Researcher: The target is a response regulator transcription factor from Sphingobacteriales, possibly just one domain of it, and the binder is a nanobody.

Target sequence: MVKRILIIEDDPGILELLYFIFETEGYKVDGFLKGKSAADITLLKPDLIILDIRIEGFAQTGDQICADLKAIIPPYNTPVLLLSAEKNLSQLAAACFSDSFLAKPFDLNTLLKRVSELAA

Starting nanobody: QVQLVESGGGLVQTGGSLRLSCAASGRTSDILETGWFRQAPGKEREFVSSITRNLGRTFYANSVKGRFTISRDNAKNTVYLQMNSLKAEDTAVYYCAAAVRFPRDRDAPENYAYWGQGTQVTVSS

Structure prediction before any mutation:
């Protein structure tokens, strides 16, 4: 019943803010500074995945991780939200088949609404 | 690589106070949450308290809430546990632990990447 959110965000201030906000809304949150492969993400059994596109020190970008998640067989249905400052965010989201995206800087109420709709 | 060193343990009478310190060195910029666990003889290691890096949010086990206060000094890379109104059941080895992620279950020791050697707290009548 409690929904689980997995977040990969290499800015520690943004990551802690997201961790606090989603916990306050009743989610269980796994927040990571470091990147994780699609395989490692699935082992944590999240109900929603939030990825930054640029992930310092990791071999894959968030859109590449999303593409890997969407390529899993049999289909992996956990929704993916991209959260990024990249100028071509909408194009990258479409190319990796993310379920949603939101540009940085973002409005917190918009993020919360988007997440509640995806996690429903 | 993070090293954690606890200090401040000792022998104290019931109702007394102690302050534990946990000094972190190495790649301390990777630490997102620092906490205290304790282990009494014959028991599993249990969560006591934790504090987050940026917002300073604090968490406490029910058994210590109201008696223990966690705090930190970021300039010194040190986390403190002020233990007041000590009881015999507080007797344990106290371990400092650091997480390099925000843990889903902060009371689960497996979610903490780094551990100190422990400091003994003994509460006598």
């Amino acid at each position: 019943m409690v929904k689980r959110i997995l977040i990969i965000e290499d800015d520690p201030g943004i990551l802690e803010l997201l961790y606090f906000i989603f916990e306050t809304e009743g989610y269980k949150v796994d927040g990571f500074l470091k990147g994780k492969s699609a395989a490692d993400i699935t082992l944590l059994k999240p109900d929603l995945i939030i990825l930054d596109i640029r992930i310092e020190g990791f071999a894959q970008t968030g859109d590449q991780i999303c593409a890997d998640l969407k390529a899993i067989i049999p289909p992996y249905n956990t929704p993916v939200l991209l959260l990024s400052a990249e100028k071509n965010l909408s194009q990258l989201a479409a190319a990796c088949f993310s379920d949603s995206f939101l540009a940085k800087p973002f409005d917190l109420n918009t993020l919360l609404k988007r997440v509640s709709e995806l996690a429903a | 690589q993070v090293q954690l060193v606890e200090s401040g343990g000792g022998l104290v009478q019931t109702g007394g106070s102690l302050r534990l310190s946990c000094a972190a060195s190495g790649r301390t910029s990777d630490i997102l949450e620092t906490g205290w666990f304790r282990q009494a003889p014959g028991k599993e290691r249990e969560f006591v308290s934790s504090i987050t890096r940026n917002l300073g949010r604090t968490f406490y086990a029910n058994s210590v809430k109201g008696r223990f206060t966690i705090s930190r000094d970021n300039a010194k890379n040190t986390v403190y546990l002020q233990m007041n109104s000590l009881k015999a059941e507080d007797t344990a080895v106290y371990y400092c632990a650091a997480a390099v992620r925000f843990p889903r279950d902060r009371d689960a020791p497996e979610n903490y990447a780094y551990w100190g050697q422990g400091t003994q707290v003994t509460v006598s009548s």

Where is the site?

Modeller: It spans a target helix bearing E16, Y19, F20 and E23, a strand from K28 to F32, and the following loop. Numbering is sequential along each chain, with no antibody scheme. Every structure and change in binding here is predicted, not measured.

Researcher: With the starting nanobody as the baseline, what do L55K, R101Y and F102H do together?

Modeller: Predicted affinity falls sharply, and the mutant has no reliable placement. In the baseline, binder L55 rests against target E16 and F20, R101 against F32, and F102 against L15, E16 and Y19. Making two hydrophobic contacts polar may be costly, but the edits cannot be separated.

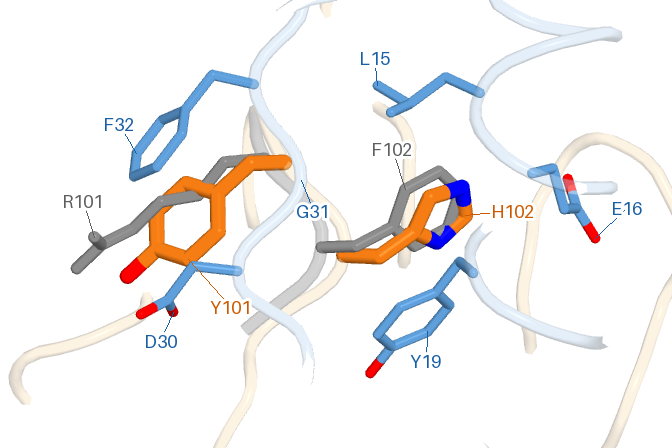
F102H and R101Y are overlaid on the baseline pose near target L15, Y19 and F32, with old side chains gray, new ones orange and target residues blue. In every panel, a dashed line is a polar contact in that particular model; the discussion ignores those that don't recur across predictions.

Researcher: What about T52H, N54F and R57N in CDR2?

Modeller: That is a much poorer predicted binder, with no dependable pose. Binder T52 and N54 hydrogen-bond to target E16, while R57 forms a salt bridge with E23. Added bulk or lost charge could each be responsible.

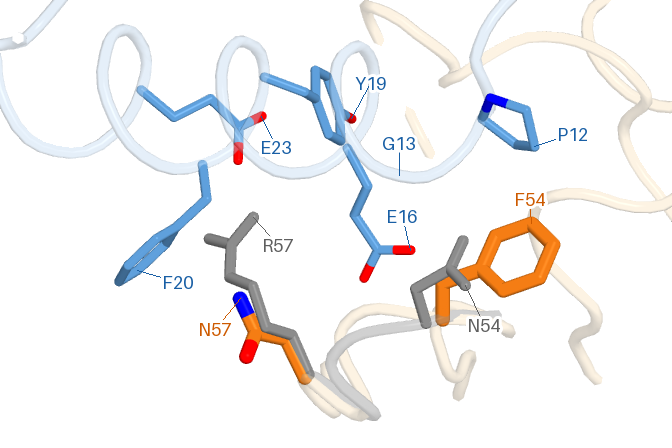
N54F and R57N are overlaid on the baseline pose near target E16, F20 and E23.

Researcher: And R104Y, in CDR3?

Modeller: Predicted affinity holds level, so the baseline stays. The arginine pairs with target D30 but sits near the like-charged R4, whereas tyrosine just leans on K28. Binder D105 loses its salt bridge to K28, and the binder's own D30 gains one to target K34. These changes may cancel.

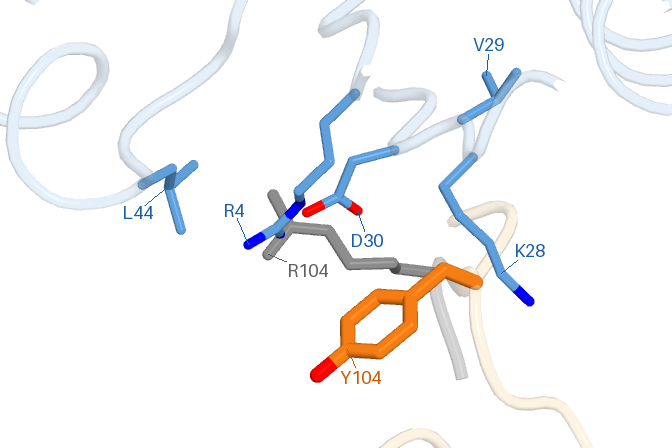
R104Y is shown beside target R4, K28 and D30.

Researcher: How do R101L, F102G and R104Q fare?

Modeller: The mutant is expected to be a far weaker binder, and its position is uncertain. Glycine removes the ring lying against target L15, E16 and Y19. That is a plausible cause, though both neighbouring arginines go too.

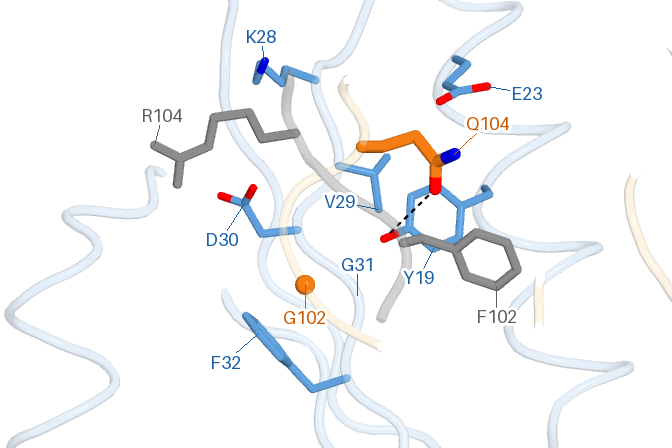
R104Q and F102G are shown near target Y19, K28 and D30.

Researcher: What happens with L32F, L55F and R57V?

Modeller: Predicted affinity drops steeply, leaving no trustworthy pose. The binder's leucines, against target L33 and F20 respectively, become bulkier, and valine cannot replace the salt bridge to E23. No single edit can be blamed.

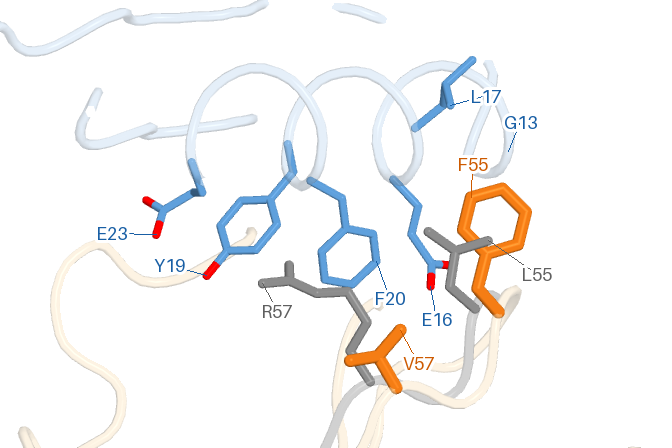
L55F and R57V are shown near target E16, F20 and E23.

Researcher: What does R57D do alone?

Modeller: It gives a much poorer predicted binder that lacks a settled pose. Arginine lies along target F20 and reaches E23. Aspartate is shorter and would probably repel that glutamate.

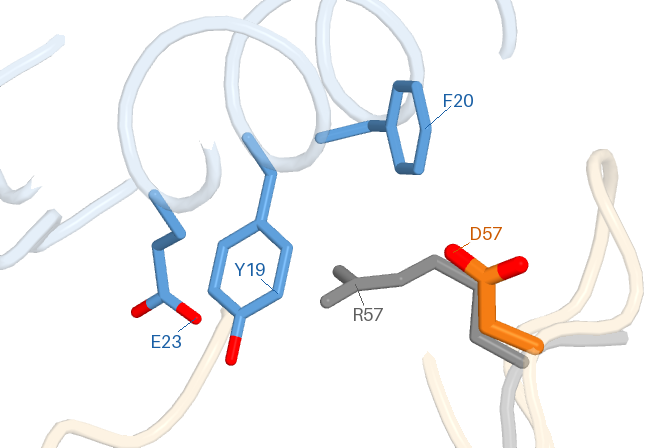
R57D is shown beside target F20 and E23.

Researcher: And the uncharged R57S?

Modeller: Predicted affinity again falls a long way, with no reliable placement. Serine brings no repulsion, so losing arginine's reach and positive charge seems damaging enough.

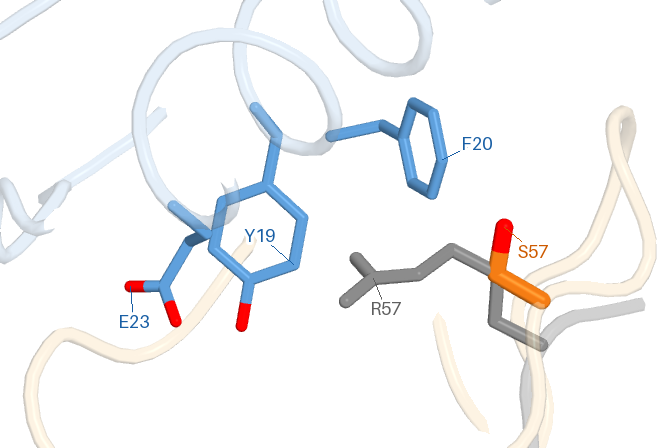
R57S is shown near target Y19, F20 and E23.

Researcher: What about T52R?

Modeller: This is expected to be a far weaker binder, with an unresolved pose. Although arginine complements the charge of target E16, threonine already hydrogen-bonds to it, and there may be no room for a long side chain.

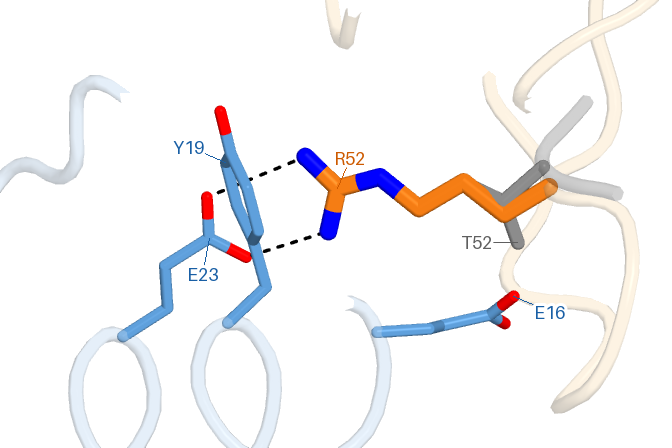
T52R is shown near target E16, Y19 and E23.

Researcher: How about R101K, F102W and R104H?

Modeller: The result is a much poorer predicted binder with no convincing placement. Tryptophan might overfill the space by target L15 and Y19, but the contacts with F32 and D30 could also suffer from the other edits.

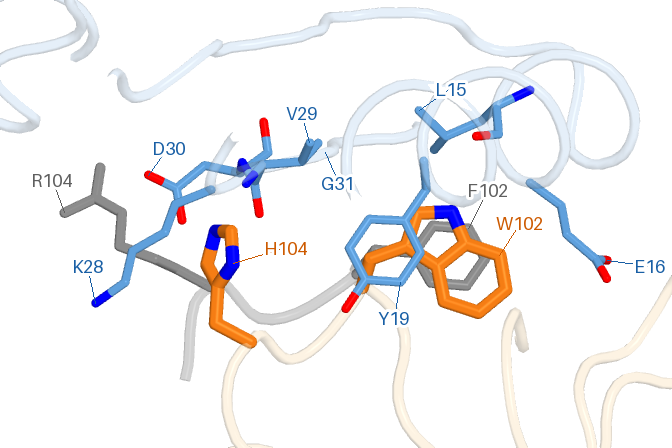
R104H and F102W are shown near target L15, Y19 and D30.

Researcher: And T52H, P103R and R104M?

Modeller: Predicted affinity falls heavily, and the pose is uncertain. Binder P103 makes a backbone hydrogen bond to target Y19, and replacing it could loosen the loop. Histidine could also crowd E16, so the cause stays open.

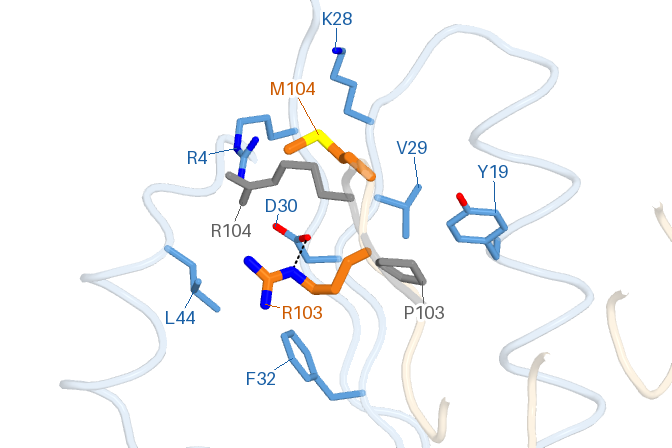
R104M and P103R are shown near target R4, Y19 and D30.

Researcher: What follows from the binder edits D30R, R57N and R106I?

Modeller: A far weaker binder is expected, without a dependable pose. Binder R57 and R106 both pair with target E23, and R106 also hydrogen-bonds to Y19. The edits remove those side chains and put a positive charge near target K34, any of which could hurt.

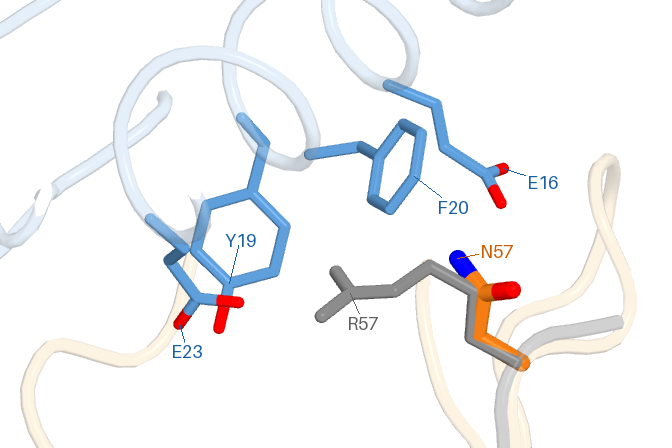
R57N is overlaid on the baseline pose near target F20 and E23.

Researcher: What about I31V, N54Y and R104P?

Modeller: Predicted affinity rises, and this mutant becomes the baseline. Binder Y54 keeps the backbone hydrogen bond to target E16 and adds contact with P12. P104 gives up arginine's polar bonds but rests against target R4 and D30 without charge repulsion. Position 31 makes no lasting contact either way. Elsewhere, binder D30 pairs with target K34, and binder E33 hydrogen-bonds to Y19. The credit belongs to the set.

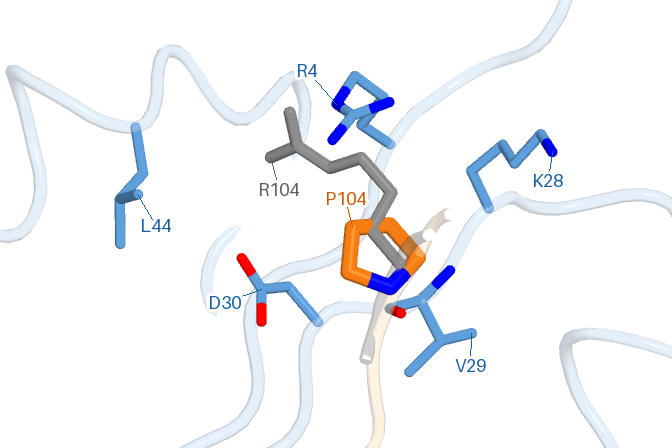
R104P is shown beside target R4, K28 and D30.

Researcher: On that baseline, what does R101Y do alone?

Modeller: It is a better predicted binder and is carried forward. Arginine here forms a salt bridge with target D30 and touches F32. Tyrosine keeps only the F32 contact, where an aromatic partner may fit better. Binder P104 also gains contact with target K28 and V29, while E33 loses its bond to Y19. So an edit from a losing combination can help in another setting.

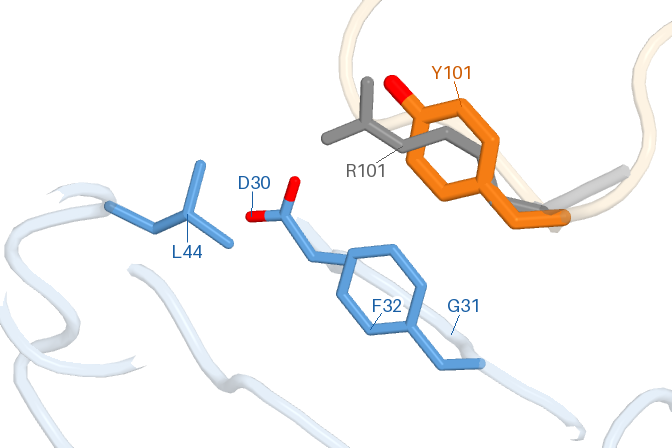
R101Y is shown beside target D30 and F32.

Researcher: And R53K, A99L and V100E?

Modeller: This mutant is expected to be a stronger binder, so it becomes the baseline. Binder position 53 only grazes target E16 before and after, and 99 and 100 make no lasting contact. Binder T52 sits more closely against E16, while P104 loses a backbone hydrogen bond to K28. These contacts do not really explain the gain.

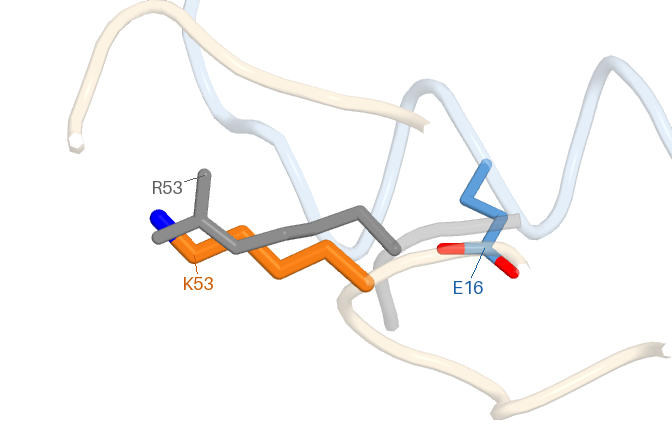
R53K is shown near target E16.

Researcher: What does F102D do?

Modeller: Predicted affinity plunges, and no pose is reliable. Phenylalanine nestles among target L15, E16 and Y19, its backbone bonded to that of G31. Aspartate removes the ring and would put a negative charge beside E16, which probably suits this spot badly.

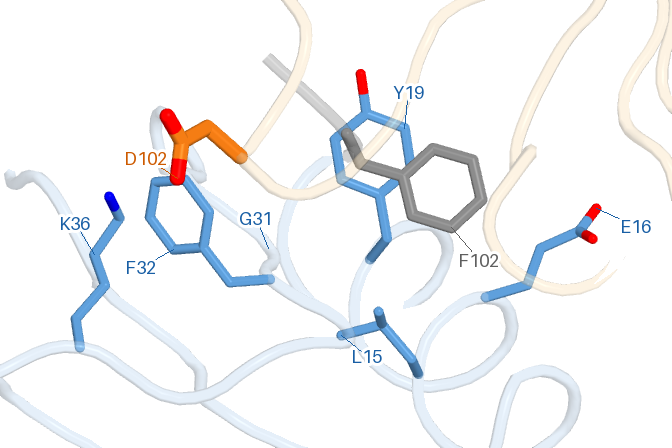
F102D is overlaid on the baseline pose near target L15, E16, Y19 and G31.

Researcher: How do S29D, K53R and E100T compare?

Modeller: Predicted affinity is essentially unchanged, and the baseline stays. Binder position 29 loses a faint touch on target L33, 53 still brushes E16, and 100 remains without steady contact. All three seem peripheral.

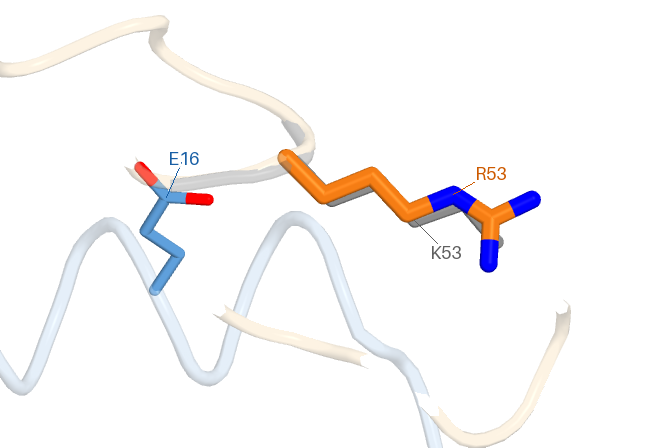
K53R is shown near target E16.

Researcher: And L55Y?

Modeller: It is a comparable predicted binder and is not kept. Tyrosine preserves the backbone hydrogen bond and contact with target E16 but trades F20 for L17, apparently an even exchange.

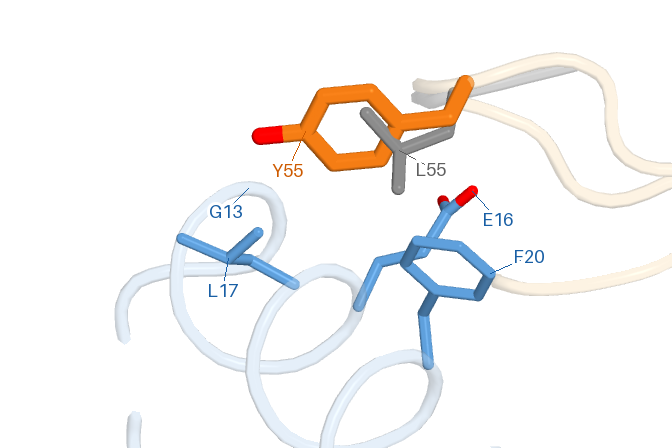
L55Y is shown beside target E16, L17 and F20.

Researcher: Which design is best overall?

Modeller: The one carrying I31V, R53K, N54Y, A99L, V100E, R101Y and R104P. It is expected to be a far stronger binder than the start, and its modelled interface is confident.

Final nanobody: QVQLVESGGGLVQTGGSLRLSCAASGRTSDVLETGWFRQAPGKEREFVSSITKYLGRTFYANSVKGRFTISRDNAKNTVYLQMNSLKAEDTAVYYCAALEYFPPDRDAPENYAYWGQGTQVTVSS

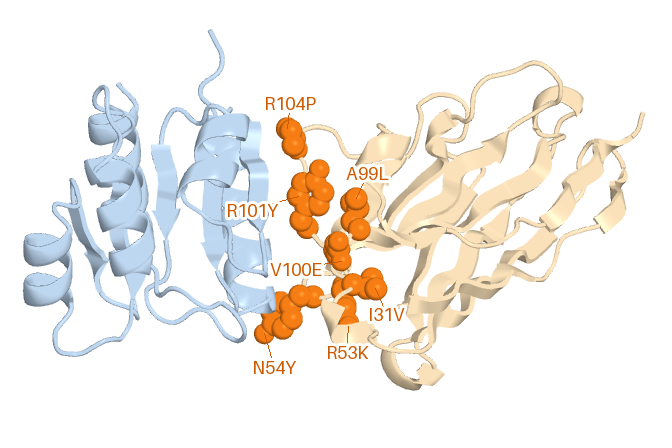
The final complex shows the target in pale blue, the binder in pale orange, and side chains that differ from the start as orange spheres.

Researcher: What does this target want from a binder?

Modeller: The predictions favor arginines at binder 57 and 106 around target E23, a small hydrogen-bonding residue at 52 facing E16, and phenylalanine at 102 against L15 and Y19. Tyrosine at 101 suits target F32, and either leucine or tyrosine serves at 55. Binder Y54, now against target G13, and P104, against the strand, are favored as part of a combination. The final model also keeps binder P103 bonded to Y19 and L32 against L33, and pairs binder D30 and D105 with target K34 and K28.

The clearest things to avoid are a short or acidic side chain at 57, a long one at 52, and an acid in place of the ring at 102. A salt bridge has to be judged in its setting: the one from binder 57 appears essential, while those from 101 and 104 appear dispensable.